# Side-chain replacements in a minibinder against a PilZ domain

A loop tyrosine, able to offer both an aromatic face and hydrogen bonds, stands out at this site on a PilZ domain-containing protein from an unclassified Novosphingobium. The binder is a 91-residue miniprotein. All structures and binding outcomes here come from computational prediction, not measurement.

Target: MQPRQETRSPILWRVQVRAENGLRSFGHMIDLSAGGCCIEAEDKPPRIKSRILVRPDGLDGFAAQVQWVRGRQFGAAFDRPIYGPVLDHFVRKHAALAPYVSLGALG

Starting binder: MSERERRIREHLIMFLEFLRDSMESEEAYELAVRRVLEARNVREAIRAALVHFHGVGIKFEDLVEIFSEALGIPKEEMREVLREAEEEARQ

Backbone model:
């Protein structure tokens, strides 16, 4: 009996995603945990199971593997869990106040 | 060694584990861990870990907040230690 789900913190944090072939793409991280994240791609998401570097604005990035793709959204699992104090800080700093993704407003 | 110092060193080791993939080698990671464990005092342990903070590109201001909160050290003291680590990393 495991009713809950991981509590997801709604966030909005612009990211660059770098594929193994060096191709860069952009999106917004909309969900973050110690073990992974959900990203809404601006364009085409990376292929499932591919390895990527997730580079949020202000950080060099996290090595990850794409776990699932659905439309423009994809989930990635980090190779190493994020150190808790770092996670807590950036979840607070990038907390989304509205569920509406603001990238349409910016661009 | 006090309980506080032990907790601080544990936090610093967890931070180094987070940086592990960004470090130049497994040997560099192991050396950093050893330096944290062998440091003579808390300030030196903090410096030993935080010279590597550029490995993930976290901004100075964010690091002050993160570690002040995590380690229970006043922000101004944390700034001093981080400046020292930044200067050491440039050598």
């Amino acid at each position: 009996m495991q009713p809950r789900q991981e509590t997801r913190s709604p966030i909005l944090w612009r990211v660059q995603v770098r594929a193994e072939n060096g191709l860069r793409s952009f999106g917004h991280m909309i969900d973050l945990s110690a073990g992974g994240c959900c990203i809404e791609a601006e364009d085409k998401p990376p292929r499932i199971k591919s390895r990527i570097l997730v580079r949020p604005d202000g950080l060099d990035g996290f090595a990850a593997q794409v776990q699932w793709v659905r439309g423009r959204q994809f989930g990635a699992a980090f190779d190493r869990p994020i150190y808790g104090p770092v996670l807590d800080h950036f979840v607070r700093k990038h907390a989304a106040l509205a569920p509406y993704v603001s990238l349409g407003a910016l661009g | 060694m006090s309980e506080r110092e032990r907790r601080i060193r544990e936090h610093l080791i967890m931070f180094l584990e987070f940086l592990r993939d960004s470090m130049e080698s497994e040997e560099a990671y192991e050396l950093a861990v050893r330096r944290v464990l062998e440091a003579r005092n808390v300030r030196e342990a903090i410096r030993a870990a935080l010279v590597h903070f550029h490995g993930v590109g976290i901004k100075f201001e964010d690091l002050v907040e993160i570690f002040s909160e995590a380690l229970g050290i006043p922000k101004e003291e944390m700034r001093e230690v981080l400046r020292e680590a930044e200067e050491e990393a440039r050598q």

Binder helix 1 lies along target R80 and Y83, a binder loop runs beside target D60, and binder helix 4 meets the target helix bearing H89. Each candidate is made from the template, the best design so far, and compared with it. Replacements always refer to binder residues.

## 1. F18→W and L19→I

In helix 1, F18 rests against target F62, I82, Y83 and V86, while L19 has no lasting target contact. The candidate is superior by the score and becomes the template. W18 keeps the same partners, and I19 stays off the interface. The larger indole may fill this hydrophobic patch better, though neither replacement is tested alone.

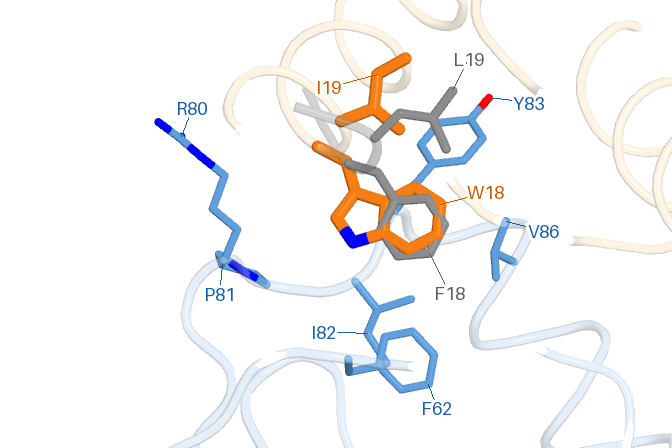
F18→W and L19→I near target F62, I82, Y83 and V86, with old side chains gray, new ones orange and target residues blue. Here and below, any dashes link polar atoms that lie close in one sampled model; the text goes by what most predictions agree on, which may be fewer bonds.

## 2. H11→Y and E17→D

Also in helix 1, H11 hydrogen-bonds with target Y83 and touches P85, and E17 grazes target R80. By the score, this pair is far inferior. Y11 retains only the backbone hydrogen bond to Y83. D17 gains a backbone bond to R80, but binder W18 loses target F62 and binder R20 leaves R80. Tyrosine may be too bulky at position 11.

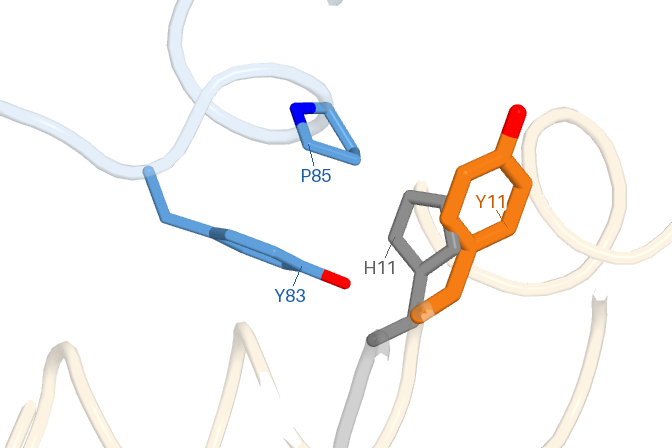
H11→Y beside target Y83 and P85.

## 3. F15→Y and K59→P

F15 in helix 1 leans on target Y83, and K59 in the loop has no regular partner. The result is superior by the score, and both replacements carry forward. Y15 still meets Y83, P59 brushes target G58 and L59, and binder V56 gains a backbone hydrogen bond with target D60. Proline may stiffen the loop in a suitable shape, although Y15 could also contribute.

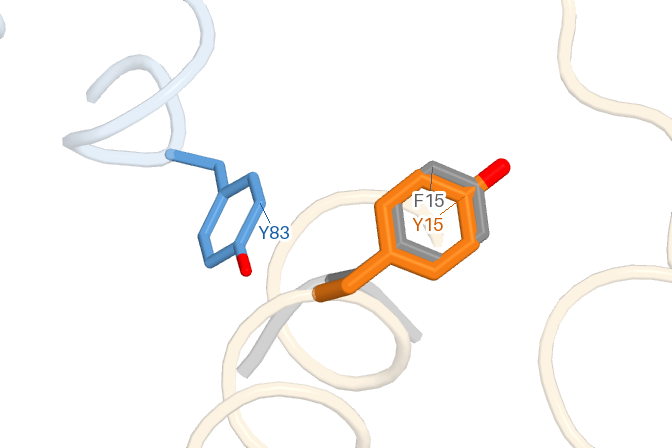
F15→Y beside target Y83.

## 4. D62→W and I66→K

In helix 4, D62 hydrogen-bonds to target H89, touches F90 and forms a salt bridge with K93. I66 covers target P85, V86 and H89. The candidate proves far inferior by the score. No reliable pose emerges, so its contacts are unknown. Removing the acid while placing a charge on a largely nonpolar patch is a plausible cause.

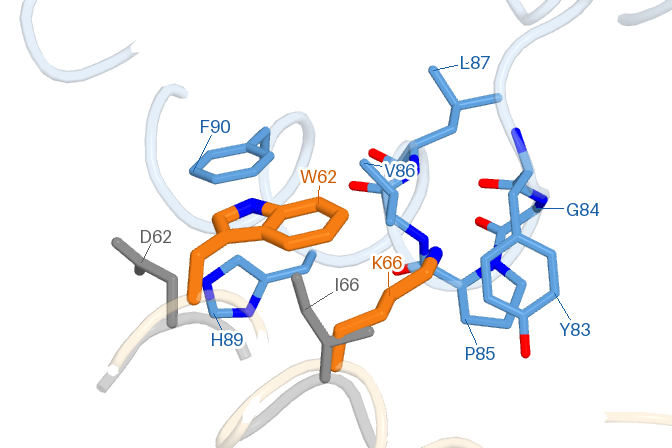
D62→W and I66→K, laid onto the earlier design's pose, near target P85, V86, H89 and F90.

## 5. W18→F and F67→L

W18 contacts target F62, I82, Y83 and V86, and F67 in helix 4 presses against Y83. The score marks this candidate as far inferior. F18 keeps those partners, but L67 hardly reaches Y83, and binder H11 loses its backbone bond there. Shrinking both side chains probably loosens the fit around the tyrosine.

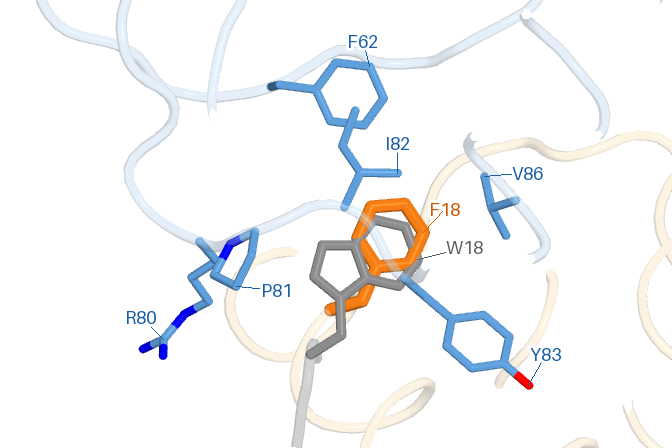
W18→F among target F62, I82, Y83 and V86.

## 6. G57→R and I58→V

In the loop, G57 skims target G58, L59 and D60, while I58 sits on target V86 and F90. The pair is inferior by the score. R57 lies against D60, V58 reaches only F90, and binder V56 loses its backbone bond with D60. Either the shorter side chain at 58 or the loss of glycine's flexibility could be responsible.

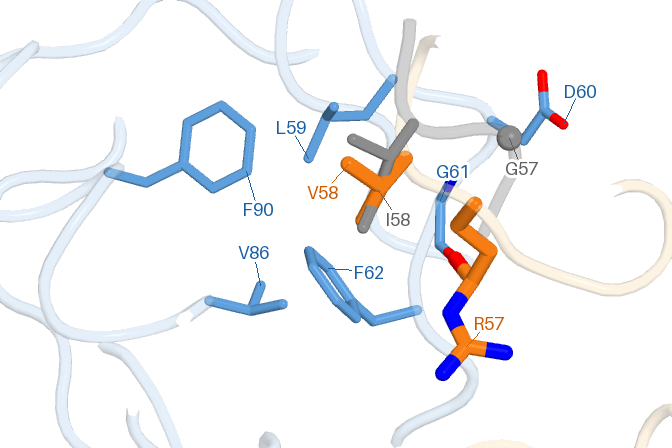
G57→R and I58→V near target D60, V86 and F90.

## 7. Y15→L and A70→F

Y15 touches target Y83, and A70 in helix 4 touches target P85. This combination comes out far inferior by the score. Both contacts persist, but binder H11 loses its backbone bond to Y83 and binder W18 loses target F62. Phenylalanine may crowd P85, and leucine may substitute poorly for an aromatic ring.

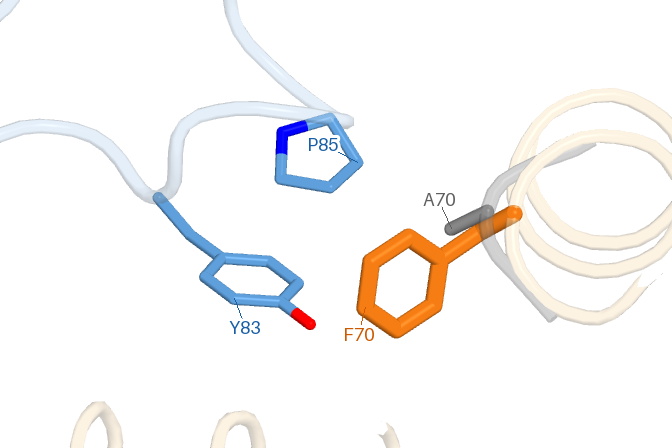
A70→F beside target Y83 and P85.

## 8. H11→E

H11 hydrogen-bonds with target Y83 and rests on P85. Glutamate is superior by the score and enters the template. E11 preserves the hydrogen bonding and settles against Y83 in place of P85, while binder V56 gains a backbone bond with target G61. A flexible side chain with a strong hydrogen-bond acceptor may let the binder seat better.

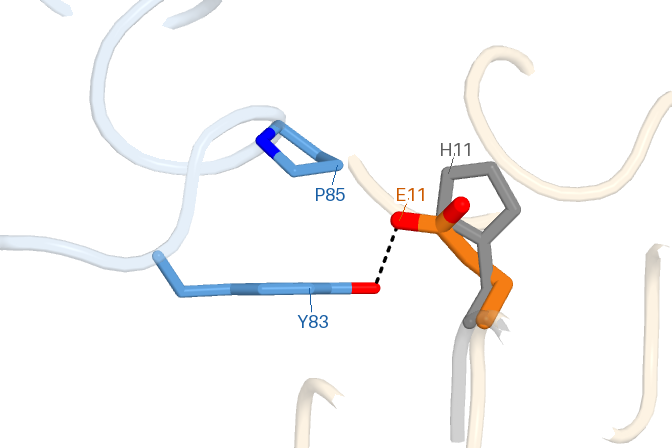
H11→E beside target Y83 and P85.

## 9. D62→S

D62 engages target H89, F90 and K93. With serine, the design is far inferior by the score. S62 still touches H89, but the hydrogen bond, the F90 contact and the K93 salt bridge disappear. This lone replacement suggests that a small, neutral hydroxyl cannot do the carboxylate's work.

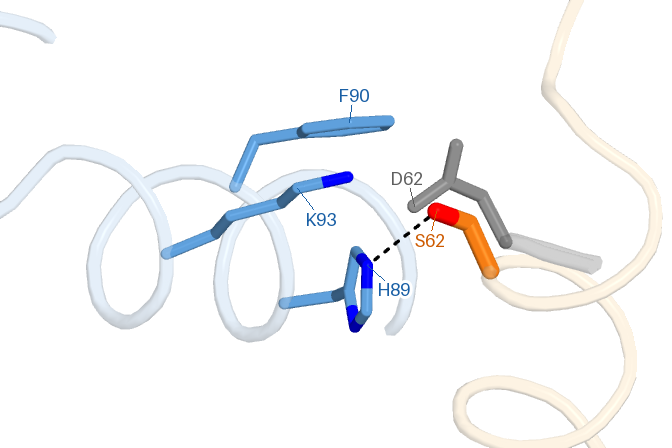
D62→S near target H89, F90 and K93.

## 10. E11→Q and D21→S

E11 hydrogen-bonds with target Y83 and lies against it, and D21 in helix 1 forms a salt bridge with target R80. By the score, the candidate is inferior. Q11 keeps the hydrogen bonds without the close packing, S21 has no partner, and binder V56 loses its bond with target G61. Either missing charge could account for the decline.

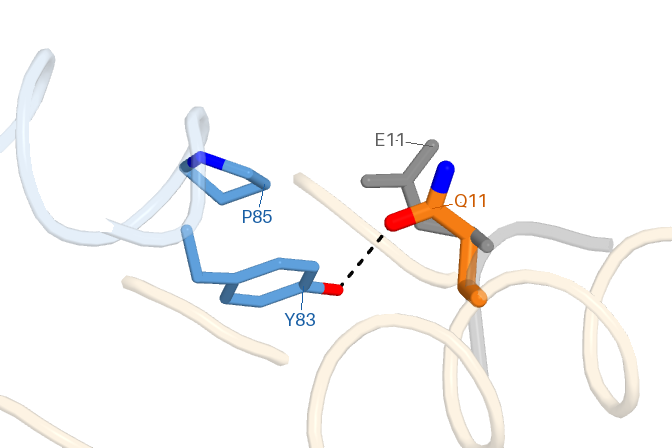
E11→Q beside target Y83 and P85.

## 11. P59→K and E69→W

P59 lightly contacts target G58 and L59, and E69 in helix 4 forms a salt bridge with target R92. The outcome is far inferior by the score. Neither new residue holds a target contact, and the binder shifts: its E11 no longer packs against target Y83, and its V56 loses target G61 and F62. A looser loop and the missing salt bridge may both matter.

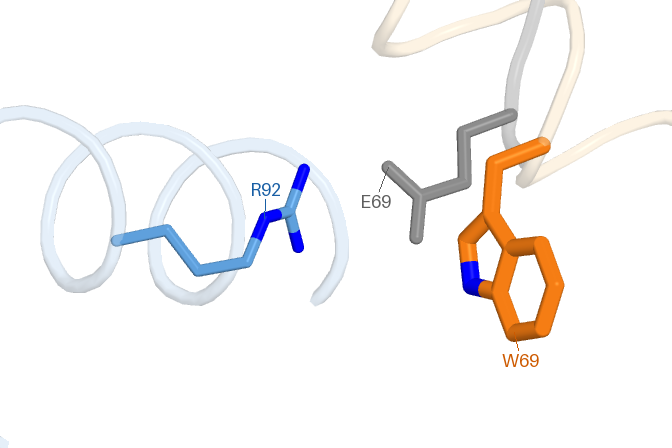
E69→W near target R92.

## 12. E11→K

E11 is hydrogen-bonded to target Y83 and nestles against it. Reversing its charge makes the design far inferior by the score. The binder cannot be placed with confidence, leaving no contacts to read. Lysine's side chain cannot accept hydrogen bonds, which may be what this position requires.

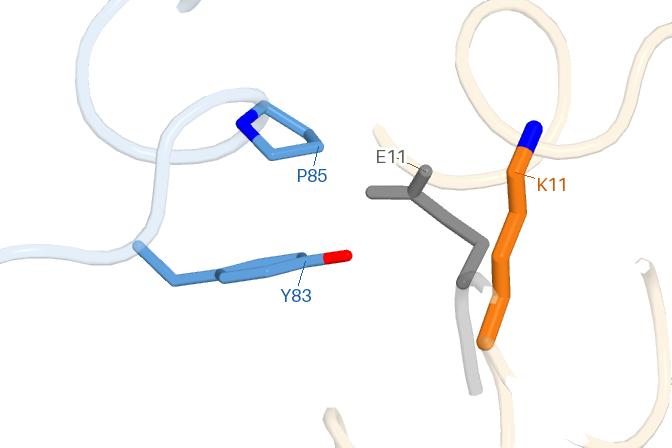
E11→K with target Y83 and P85.

## 13. Y15→T and I58→L

Y15 meets target Y83, and I58 fits among target L59, V86 and F90. The score puts this candidate far below the template. T15 still touches Y83, but L58 misses V86. Binder F67 also loses Y83, and binder V56 loses target G61 and F62. Both the ring at 15 and isoleucine's branching at 58 may support the surrounding fit.

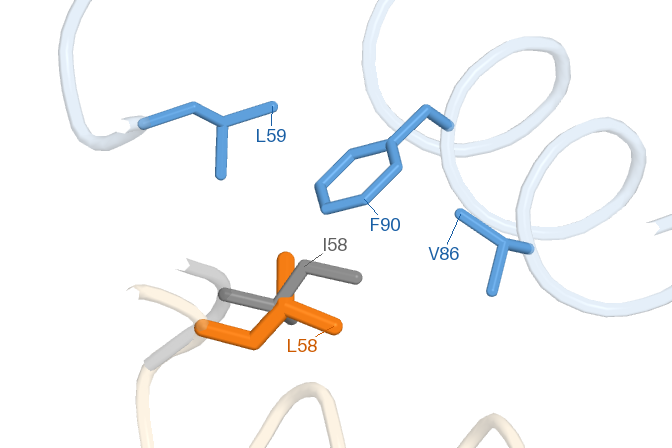
I58→L among target L59, V86 and F90.

## 14. I19→F and N41→S

Neither I19 in helix 1 nor N41 in a loop consistently touches the target. The candidate is about level by the score, so the template stays. F19 and S41 also remain off the interface, which probably explains the indifference.

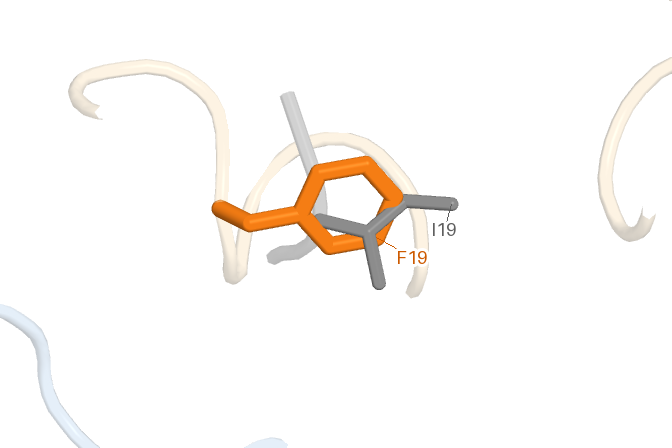
I19→F, with no target residue close enough to draw.

## 15. D62→E and A70→W

D62 contacts target H89, F90 and K93, while A70 sits against target P85. Together the replacements are far inferior by the score. E62 preserves the hydrogen bond and salt bridge. W70 reaches target Y83 as well as P85, but binder E11 loses packing and a hydrogen bond there, and binder W18 loses target V86. Crowding at 70 would fit candidate 7 too, though the longer acid may share the blame.

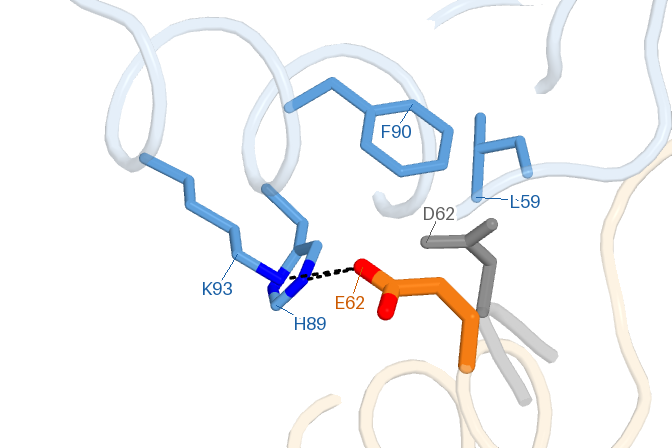
D62→E near target H89, F90 and K93, with the old binder laid onto the new pose.

## 16. E11→M and P59→K

E11 packs and hydrogen-bonds with target Y83, and P59 brushes target G58 and L59. By the score, the result is far inferior. M11 keeps only the backbone bond, K59 finds no partner, and the pose moves, parting binder V56 from target D60, G61 and F62. Losing the carboxylate, the proline's rigidity or both is the likely cause.

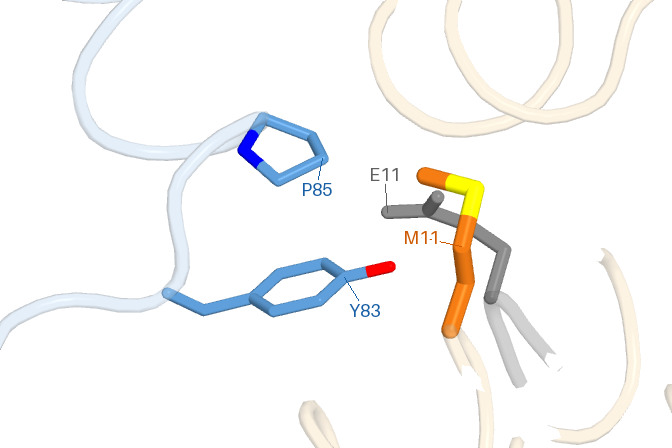
E11→M beside target Y83 and P85.

## 17. E65→R

E65 in helix 4 lies against target H89. Arginine is far inferior by the score. R65 only grazes H89, and the binder shifts, so that its V56 loses target G61 and F62 and its I58 loses target L59. Repulsion from nearby target R92 and K93 may drive the movement.

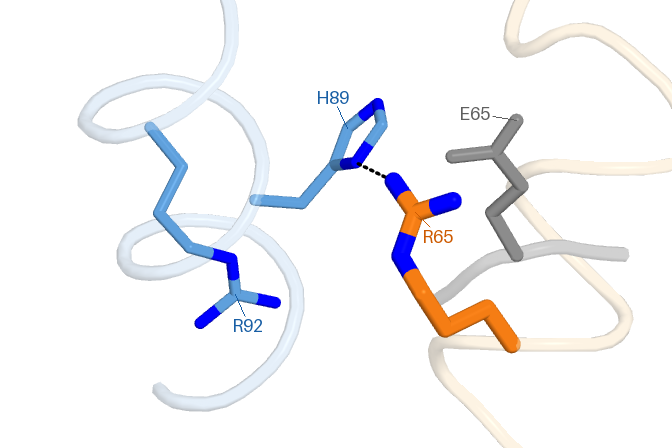
E65→R near target H89 and R92.

## The final design and what the target wants

Candidate 8 is the overall best, carrying H11→E, F15→Y, F18→W, L19→I and K59→P. It is far superior to the start by the score, and its interface is predicted with confidence.

Final binder: MSERERRIREELIMYLEWIRDSMESEEAYELAVRRVLEARNVREAIRAALVHFHGVGIPFEDLVEIFSEALGIPKEEMREVLREAEEEARQ

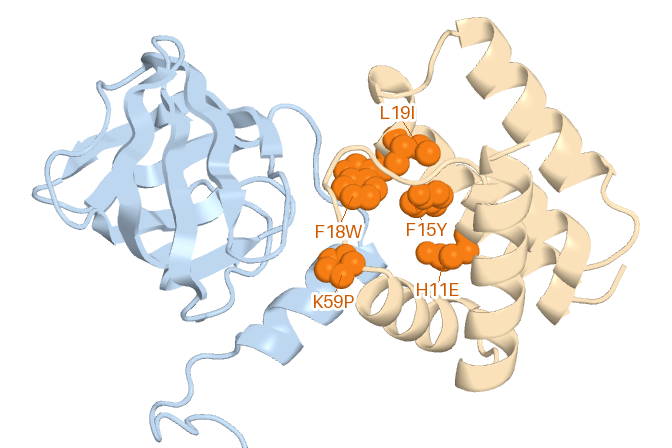
The final complex, with the target pale blue, the binder pale orange and side chains that differ from the start as orange spheres.

The predictions favor surrounding target Y83 with a hydrogen-bonding glutamate at binder position 11, alongside M14 and aromatic rings at 15, 18 and 67. In the final model, binder W18 contacts target R80, I82, Y83 and V86 and hydrogen-bonds to the backbone of target P81, which a phenylalanine ring cannot do.

In the binder loop, they favor G57, I58 and P59, with V56 pairing its backbone with target D60 and G61. Binder I58 and I66 supply nonpolar cover around target V86.

Acids suit the target's basic residues: binder D21 faces target R80, D62 meets target H89 and K93, E65 lies on H89, and E69 pairs with target R92. Single replacements give the clearest support for the acids at 11, 62 and 65. The predictions disfavor positive charge at 11 or 65, serine at 62 and, on the evidence of paired replacements only, bulky rings at 70.